# Tuning a minibinder against cysteine dioxygenase

The binder covered a patch of cysteine dioxygenase made of β-strands, neighbouring loops and the N-terminal tail. This surface mixed exposed backbone with hydrophobic and charged side chains.

Target sequence: MPARSLTPAPAPAPNPSALLAFADQAAADPALIARLPLDPVDRTWLRIGGPGAAEAWLIGWPPGTGTGWHDHGGAVGAFLVVRGTLHEFTPPHPDVRPGRHVDVPFTPGTETQVRLPSGSARSFPHDHIHDVRNTSRTGHAVSLHVYSPALSLMRRYEQTGGRLVFHSAEGTGDWDHEPEPPYRA

Starting binder, 68 residues: MEIEFIYDDPVFRIFPDEFEGVEAIFIEFEKVRRTADGEKRERKLVVVVANPKNLVEIFLKYAKRVYR

Predicted structure:
């Protein structure tokens, strides 16, 4: 048993194509997509299994919701937009230095933004920090996220004073009954 | 200092410890459920708080999720 679920497991170097292929296959199943309840205010999620040691999540995004700045610990990941449009924001440079996750220089307005309409997909390496948002004022988005290995640690950051500053972290060994999405709505 | 409350469902611990080279405050939440075979852990969540001034806010946020 992992004694400290907040220590990321050493991540294998998974093939991002395998994660994306799983996402495409799962997203093509309308019965699976229909199992996700959508809420008018709060994000919703449904955990589904993934290939090998991977873990997948179907996530519903009410208008105006987002993840906030976060990473996935040692997991690599991918996500596919099934319905609607999401925007992914990333810092102007990708990595945190030695000591990992103390804080990261980040001038507001220098972040990269990528618009991801339905059918779009992204993959990302270990320690990738991003903020994902549904900027629509009227419609839900739905996306499918795959992490390898299964998500065991998320670090959350607050943008302040020209930096992303470590704010909190969450991890669990026993998410099976009601897992949390990668960040707080 | 470590604070532990042992009740059937709402069990949590708060203690200082190091997280990735930084001193922080850990909150361990645990919810258990009684069954015919004994107690089973229904939920466990560990949260790390970087700044003590945010402790109460973060505790209440996650306690609501675990013990709902």
């Amino acid at each position: 048993m992992p004694a400290r679920s907040l220590t990321p497991a050493p991540a294998p170097a998974p093939n991002p194509s395998a994660l994306l292929a799983f996402a495409d296959q799962a997203a093509a199943d309308p019965a699976l997509i229909a199992r996700l309840p959508l809420d008018p205010v709060d994000r919703t999620w449904l955990r589904i299994g993934g290939p090998g040691a991977a873990e997948a999540w179907l996530i519903g995004w009410p208008p105006g919701t987002g993840t906030g700045w976060h990473d996935h610990g040692g997991a690599v990941g991918a996500f596919l937009v099934v319905r609607g449009t999401l925007h992914e924001f990333t810092p102007p440079h990708p990595d945190v230095r030695p000591g990992r996750h103390v804080d990261v220089p980040f001038t507001p307005g220098t972040e990269t933004q990528v618009r991801l309409p339905s059918g779009s997909a992204r993959s990302f390496p270990h320690d990738h920090i991003h903020d994902v948002r549904n900027t629509s004022r009227t419609g839900h988005a739905v996306s499918l996220h795959v992490y390898s290995p299964a998500l065991s640690l998320m670090r959350r950051y607050e943008q302040t004073g020209g930096r992303l500053v470590f704010h909190s972290a969450e991890g669990t060994g026993d998410w099976d009954h009601e897992p949390e999405p990668p960040y707080r709505a | 200092m470590e604070i532990e409350f042992i009740y059937d469902d709402p069990v949590f611990r708060i203690f200082p410890d190091e997280f990735e080279g930084v001193e922080a405050i850990f909150i361990e939440f645990e919810k258990v459920r009684r069954t015919a075979d004994g107690e089973k852990r229904e939920r466990k969540l560990v949260v790390v708080v970087a700044n003590p001034k945010n402790l109460v806010e973060i505790f209440l946020k996650y306690a609501k999720r675990v013990y709902r």

In the starting model, binder Val46, Val48 and Ala50 formed backbone hydrogen bonds with target Gly171, Ala169 and His167, pairing a strand from each protein. The binder's helix lay alongside. Each round was compared with the baseline, the best design up to that point. All structures and binding outcomes here were computed, not measured.

## Round 1: R41Y/Y62T

The R41Y/Y62T variant, modelled with the target, was seemingly a much weaker binder. Binder Arg41, in strand 4, had formed a salt bridge with target Asp174, while helix residue Tyr62 lay against target Glu170 and hydrogen-bonded to it. Tyrosine lacks arginine's charge and threonine lacks tyrosine's reach, so either loss could have mattered. No reliable pose emerged, and the baseline stood.

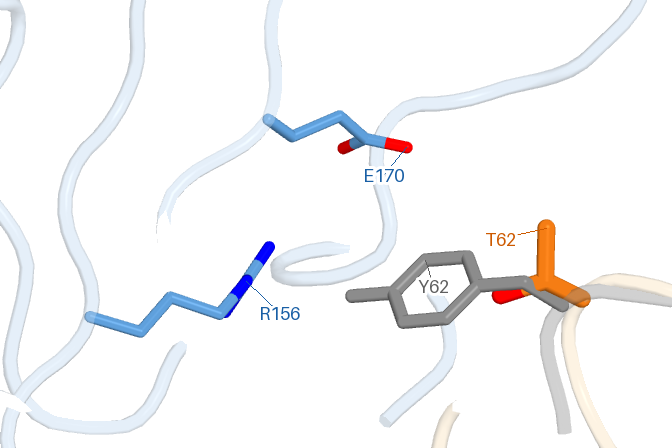
Y62T near target Arg156 and Glu170, with the old side chain gray, the new one orange and target residues blue. Here and below, any dashes link polar atoms that lie close in one sampled model; the description keeps to bonds found in a majority of the models.

## Round 2: K44R

For K44R, we'd expect binding to be stronger than the baseline's. Binder Lys44, in strand 4, had only grazed target Thr172, Asp174 and Trp175, and arginine likewise brushed Gly173 and Trp175. Its flat guanidinium group can suit an aromatic neighbour, but these faint contacts did not explain the gain. K44R entered the baseline.

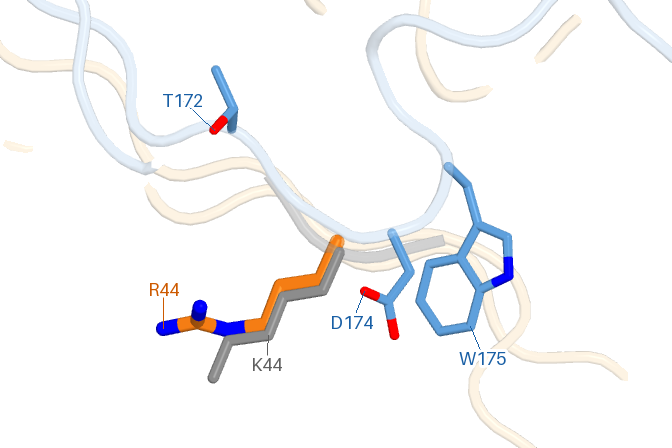
K44R beside target Thr172, Asp174 and Trp175.

## Round 3: V22E/V66F

Against the baseline, V22E/V66F won on predicted affinity. Binder Val22, in strand 3, had rested on target His101. Glutamate kept that contact, hydrogen-bonded to His101, and lay against target Arg100 in a salt bridge. Binder Phe19, Glu20 and Glu23 also gained contacts with Arg100.

Helix position 66 had no lasting target contact as either residue. An acid meeting a basic loop was the likelier explanation, though it was not tested alone. Both substitutions were kept.

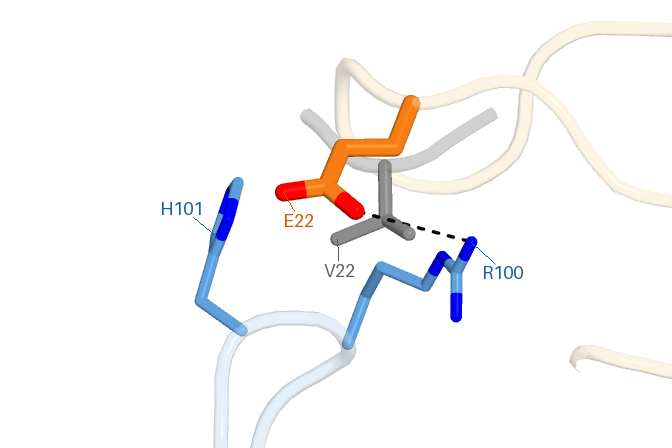
V22E beside target Arg100 and His101.

## Round 4: R41M/V47K

Modelled in the complex, R41M/V47K appeared to bind far more weakly and was discarded. In this baseline, binder Arg41 leaned on target Trp175, and Val47 skimmed target Ala169 and Glu170. Methionine removed a charge, while lysine replaced a β-branched residue well suited to the pairing strand. Either might have contributed, but no dependable pose showed how.

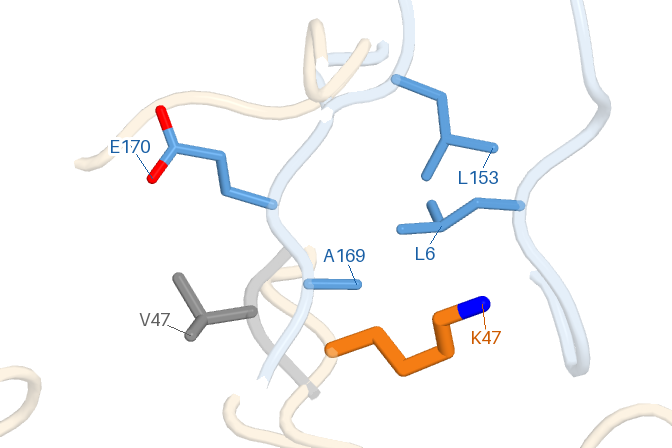
V47K, overlaid on the earlier pose, near target Leu6, Leu153, Ala169 and Glu170.

## Round 5: K40E/V48Y

We'd expect K40E/V48Y to bind far more weakly than the baseline. Binder Lys40 had no persistent target contact, whereas Val48 met target Ala169 through both packing and a backbone hydrogen bond. A bulky tyrosine may have crowded the paired strands, although the charge reversal at position 40 could also have hurt. The variant had no convincing pose and was dropped.

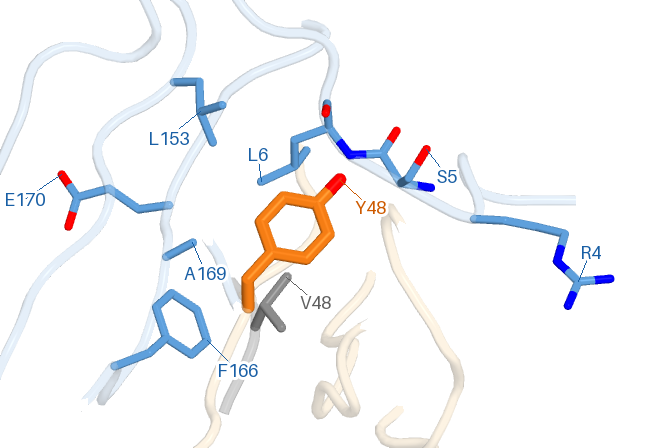
V48Y, overlaid on the earlier pose, near target Leu6, Phe166 and Ala169.

## Round 6: E18I/E22Q/R41Y

E18I/E22Q/R41Y lost heavily to the baseline on predicted affinity. Glutamine at binder position 22 could still offer hydrogen bonds, but not the salt bridge to target Arg100. Arg41, which had touched target Trp175, was also replaced, as was Glu18 in strand 2, which had no regular partner. With the complex left uncertain, the loss could not be assigned to one substitution.

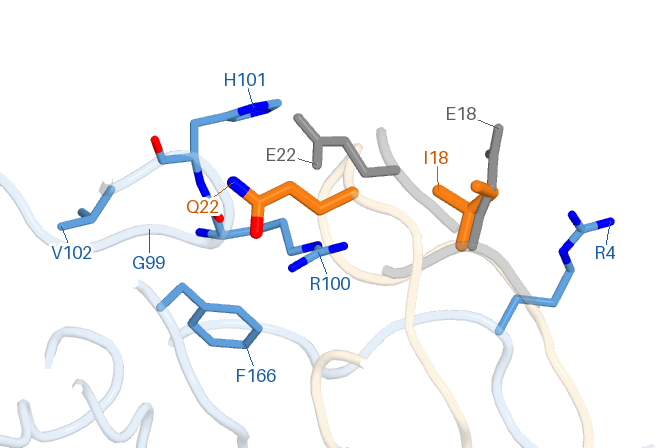
E22Q and E18I, overlaid on the earlier pose, near target Arg4, Arg100 and His101.

## Round 7: R41L/A50G

In the model, R41L/A50G looked a much weaker binder and was set aside. Binder Ala50, in the loop after strand 4, had nestled against target Phe166 and His167 and bonded to the latter's backbone. Glycine removed its methyl group and probably loosened the loop. Leucine also replaced the arginine beside target Trp175, so the cause remained ambiguous, and no trustworthy pose was found.

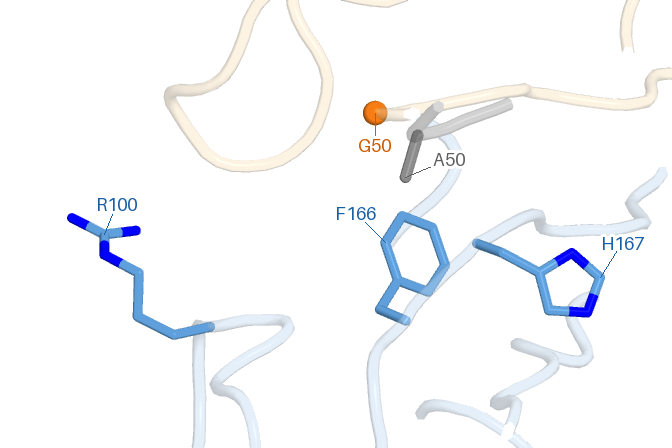
A50G near target Arg100, Phe166 and His167.

## Round 8: E30F/E42Y/N54H

For E30F/E42Y/N54H, we'd expect tighter binding than the baseline's. Binder Asn54, in the helix, had scarcely reached target His167. Histidine settled against it and hydrogen-bonded to target Glu158, a plausible use of a ring that is both flat and polar. Tyr42 newly grazed target Asp176, while position 30 still made no steady contact.

Elsewhere, several contacts with target Arg100 were lost, binder Glu20 gained a hydrogen bond to the backbone of target His101, and binder Arg65 approached the like-charged target Arg156. His54 offered the clearest explanation but was not isolated. All three substitutions joined the baseline.

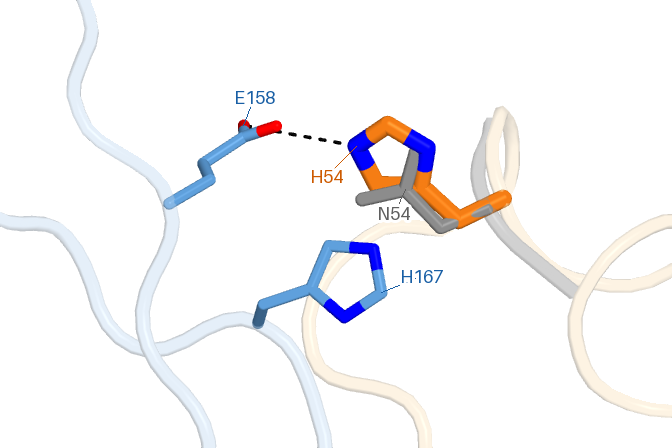
N54H beside target Glu158 and His167.

## Round 9: E18P

Against the baseline, E18P fell far behind on predicted affinity and yielded no reliable pose. Binder Glu18 had no stable target contact, so the interface did not explain this. Proline lacks a backbone NH and may have distorted strand 2 next to Phe19, though that would not account for other replacements here. Glu18 stayed.

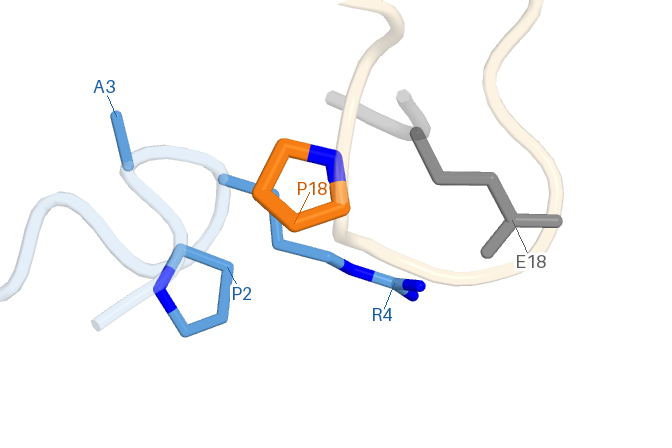
E18P, overlaid on the earlier pose, near target Pro2, Ala3 and Arg4.

## Round 10: A50L

The modelled A50L variant was seemingly a far weaker binder, so alanine was retained. Leucine offered more hydrophobic surface to target Phe166 and His167, yet the complex no longer took a dependable shape. Together with the glycine variant, this suggested a close fit at binder position 50, where a methyl group sufficed and a branched chain might disrupt the backbone pairing.

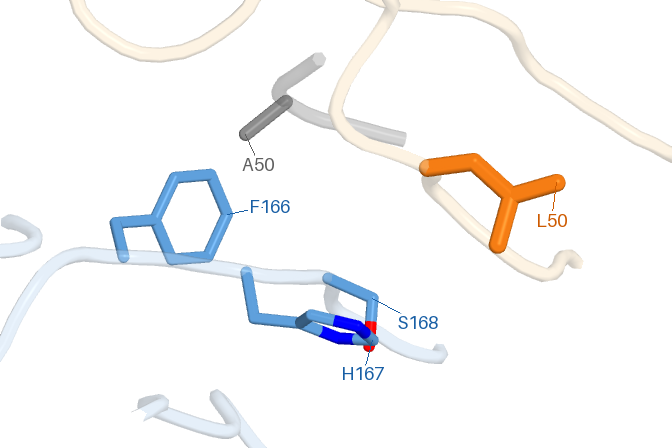
A50L, overlaid on the earlier pose, near target Phe166, His167 and Ser168.

## Round 11: F19G/R43Y/I58H

We'd expect binding by F19G/R43Y/I58H to fall far below the baseline's. Binder Phe19 had covered target Leu6, Phe166 and Ala169, and glycine left no side chain to do so. Tyrosine removed the charge with which Arg43 bridged to target Asp176 and Glu178. Histidine replaced the hydrophobic Ile58 against target His167. Any of these could have cost the variant its defined pose, and none was kept.

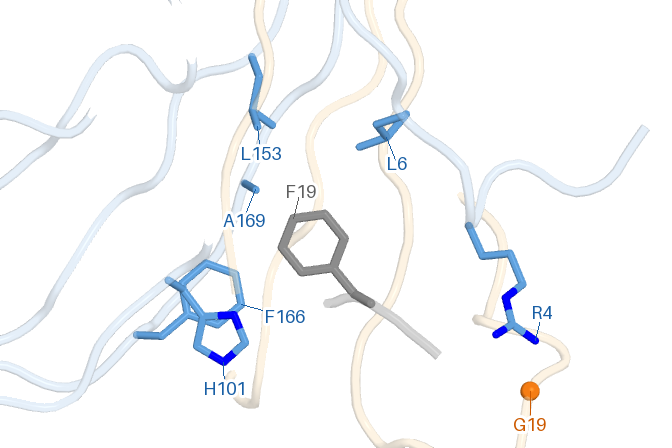
F19G, overlaid on the earlier pose, near target Leu6, Phe166 and Ala169.

## Round 12: E20P/A50S

E20P/A50S lost to the baseline by a wide margin on predicted affinity. Binder Glu20, in a loop, had formed a salt bridge with target Arg155, hydrogen-bonded to His101 and rested against Arg100. Proline could supply neither the charge nor those hydrogen bonds. Serine added a hydroxyl to the snug site by target Phe166. Both were plausible liabilities, and no credible pose separated them.

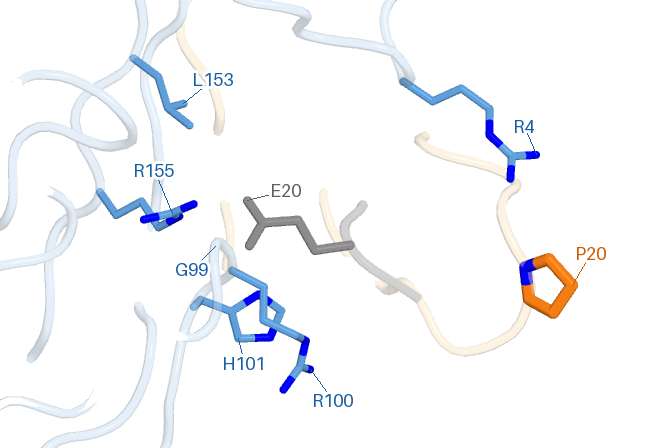
E20P, overlaid on the earlier pose, near target Arg100, His101 and Arg155.

## Round 13: V49W

Modelled with the target, V49W appeared a much weaker binder and was rejected. Binder Val49 had only brushed target His167, but it sat between Val48 and Ala50, both bonded to the target's backbone. The large indole may have disturbed this strand or the binder's own packing, although the pose was too uncertain to tell.

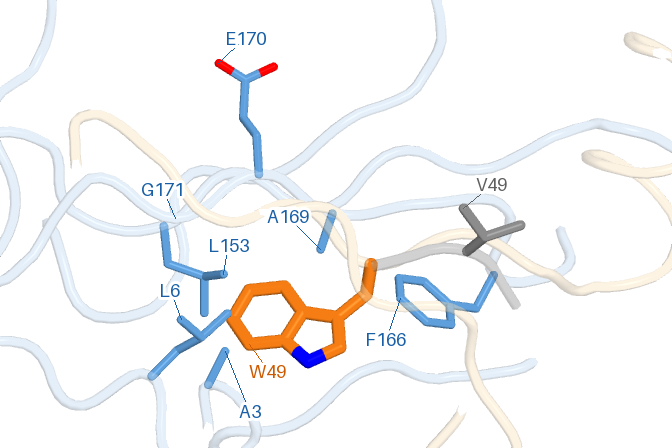
V49W, overlaid on the earlier pose, near target Phe166, Ala169 and Glu170.

## Round 14: E18D/F26E

For E18D/F26E, we'd expect far weaker binding than the baseline's. Binder Phe26, in strand 3, had lightly touched target Ala3 and Arg4, whereas glutamate grazed Ser5. Asp18, like Glu18, had no steady partner.

Binder Val48 lost its packing with target Ala169 and Glu20 its bond to the backbone of target His101, while contacts with target Arg100 returned. These changes hardly explained so large a drop. Replacing an aromatic residue with a charge may have unsettled the binder's sheet. The baseline stood.

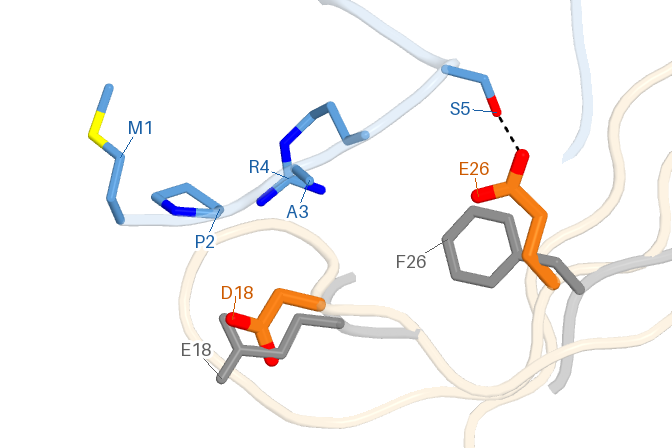
F26E and E18D near target Pro2, Ala3, Arg4 and Ser5.

## Round 15: D17E/N51D

Against the baseline, D17E/N51D roughly tied on predicted affinity. Binder Asp17 had skimmed target Pro2 and Arg4, and Asn51 had skimmed target His167, but neither replacement held a contact. The pose shifted: binder Phe19 and Val46 left target Leu6, while Val48 gained target Phe166. These changes may have offset each other, and the baseline was retained.

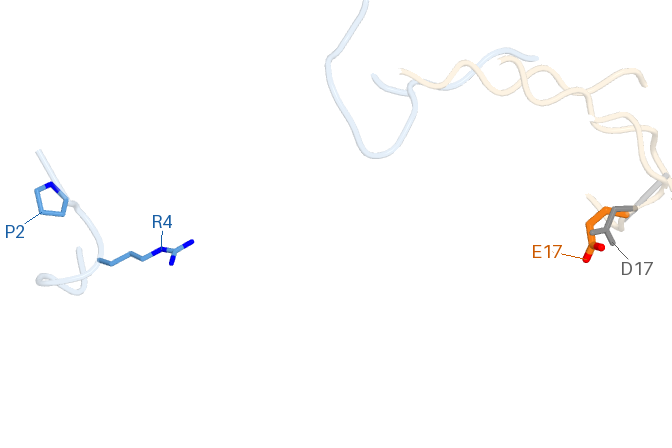
D17E near target Pro2 and Arg4.

## What the target wants from a binder

The best design was the round 8 variant, carrying V22E/E30F/E42Y/K44R/N54H/V66F. It had a confidently modelled interface and was predicted to bind far better than the starting design.

Final binder: MEIEFIYDDPVFRIFPDEFEGEEAIFIEFFKVRRTADGEKRYRRLVVVVANPKHLVEIFLKYAKRFYR

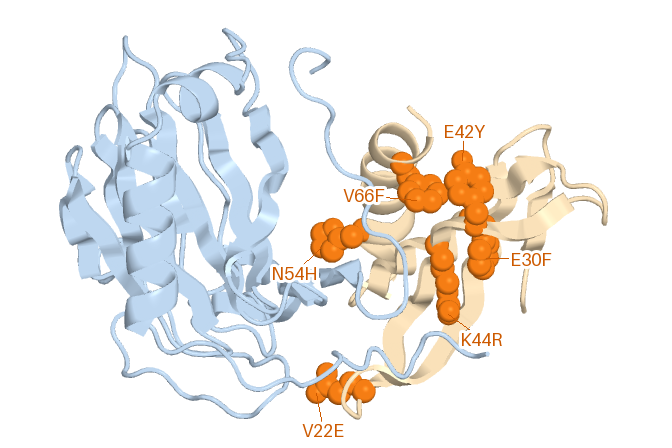
The final complex, with the target pale blue, the binder pale orange and side chains that differ from the start as orange spheres.

The predictions favored keeping binder Val46, Val48 and Ala50 paired with the target's backbone, with compact hydrophobic side chains along this strand and alanine at 50. Beside them, aromatic Phe19 covered target Leu6, Phe166 and Ala169.

Around this centre, the favored designs matched the target's charges. Acidic Glu20 and Glu22 faced target Arg155, Arg100 and His101, while basic Arg43 met Asp176 and Glu178, and Arg44 lay against Trp175. On the helix, His54 and Ile58 flanked target His167, His54 hydrogen-bonded to Glu158, and Tyr62 to Arg156 and Glu170. Most of these preferences rested on modelled contacts and combined substitutions.

The clearest things to avoid, each tested alone, were proline at 18, tryptophan at 49 and leucine at 50. Every variant that replaced Arg41 or Glu18 was also predicted to bind far worse, although Arg41 was never changed alone and Glu18 had no steady target contact.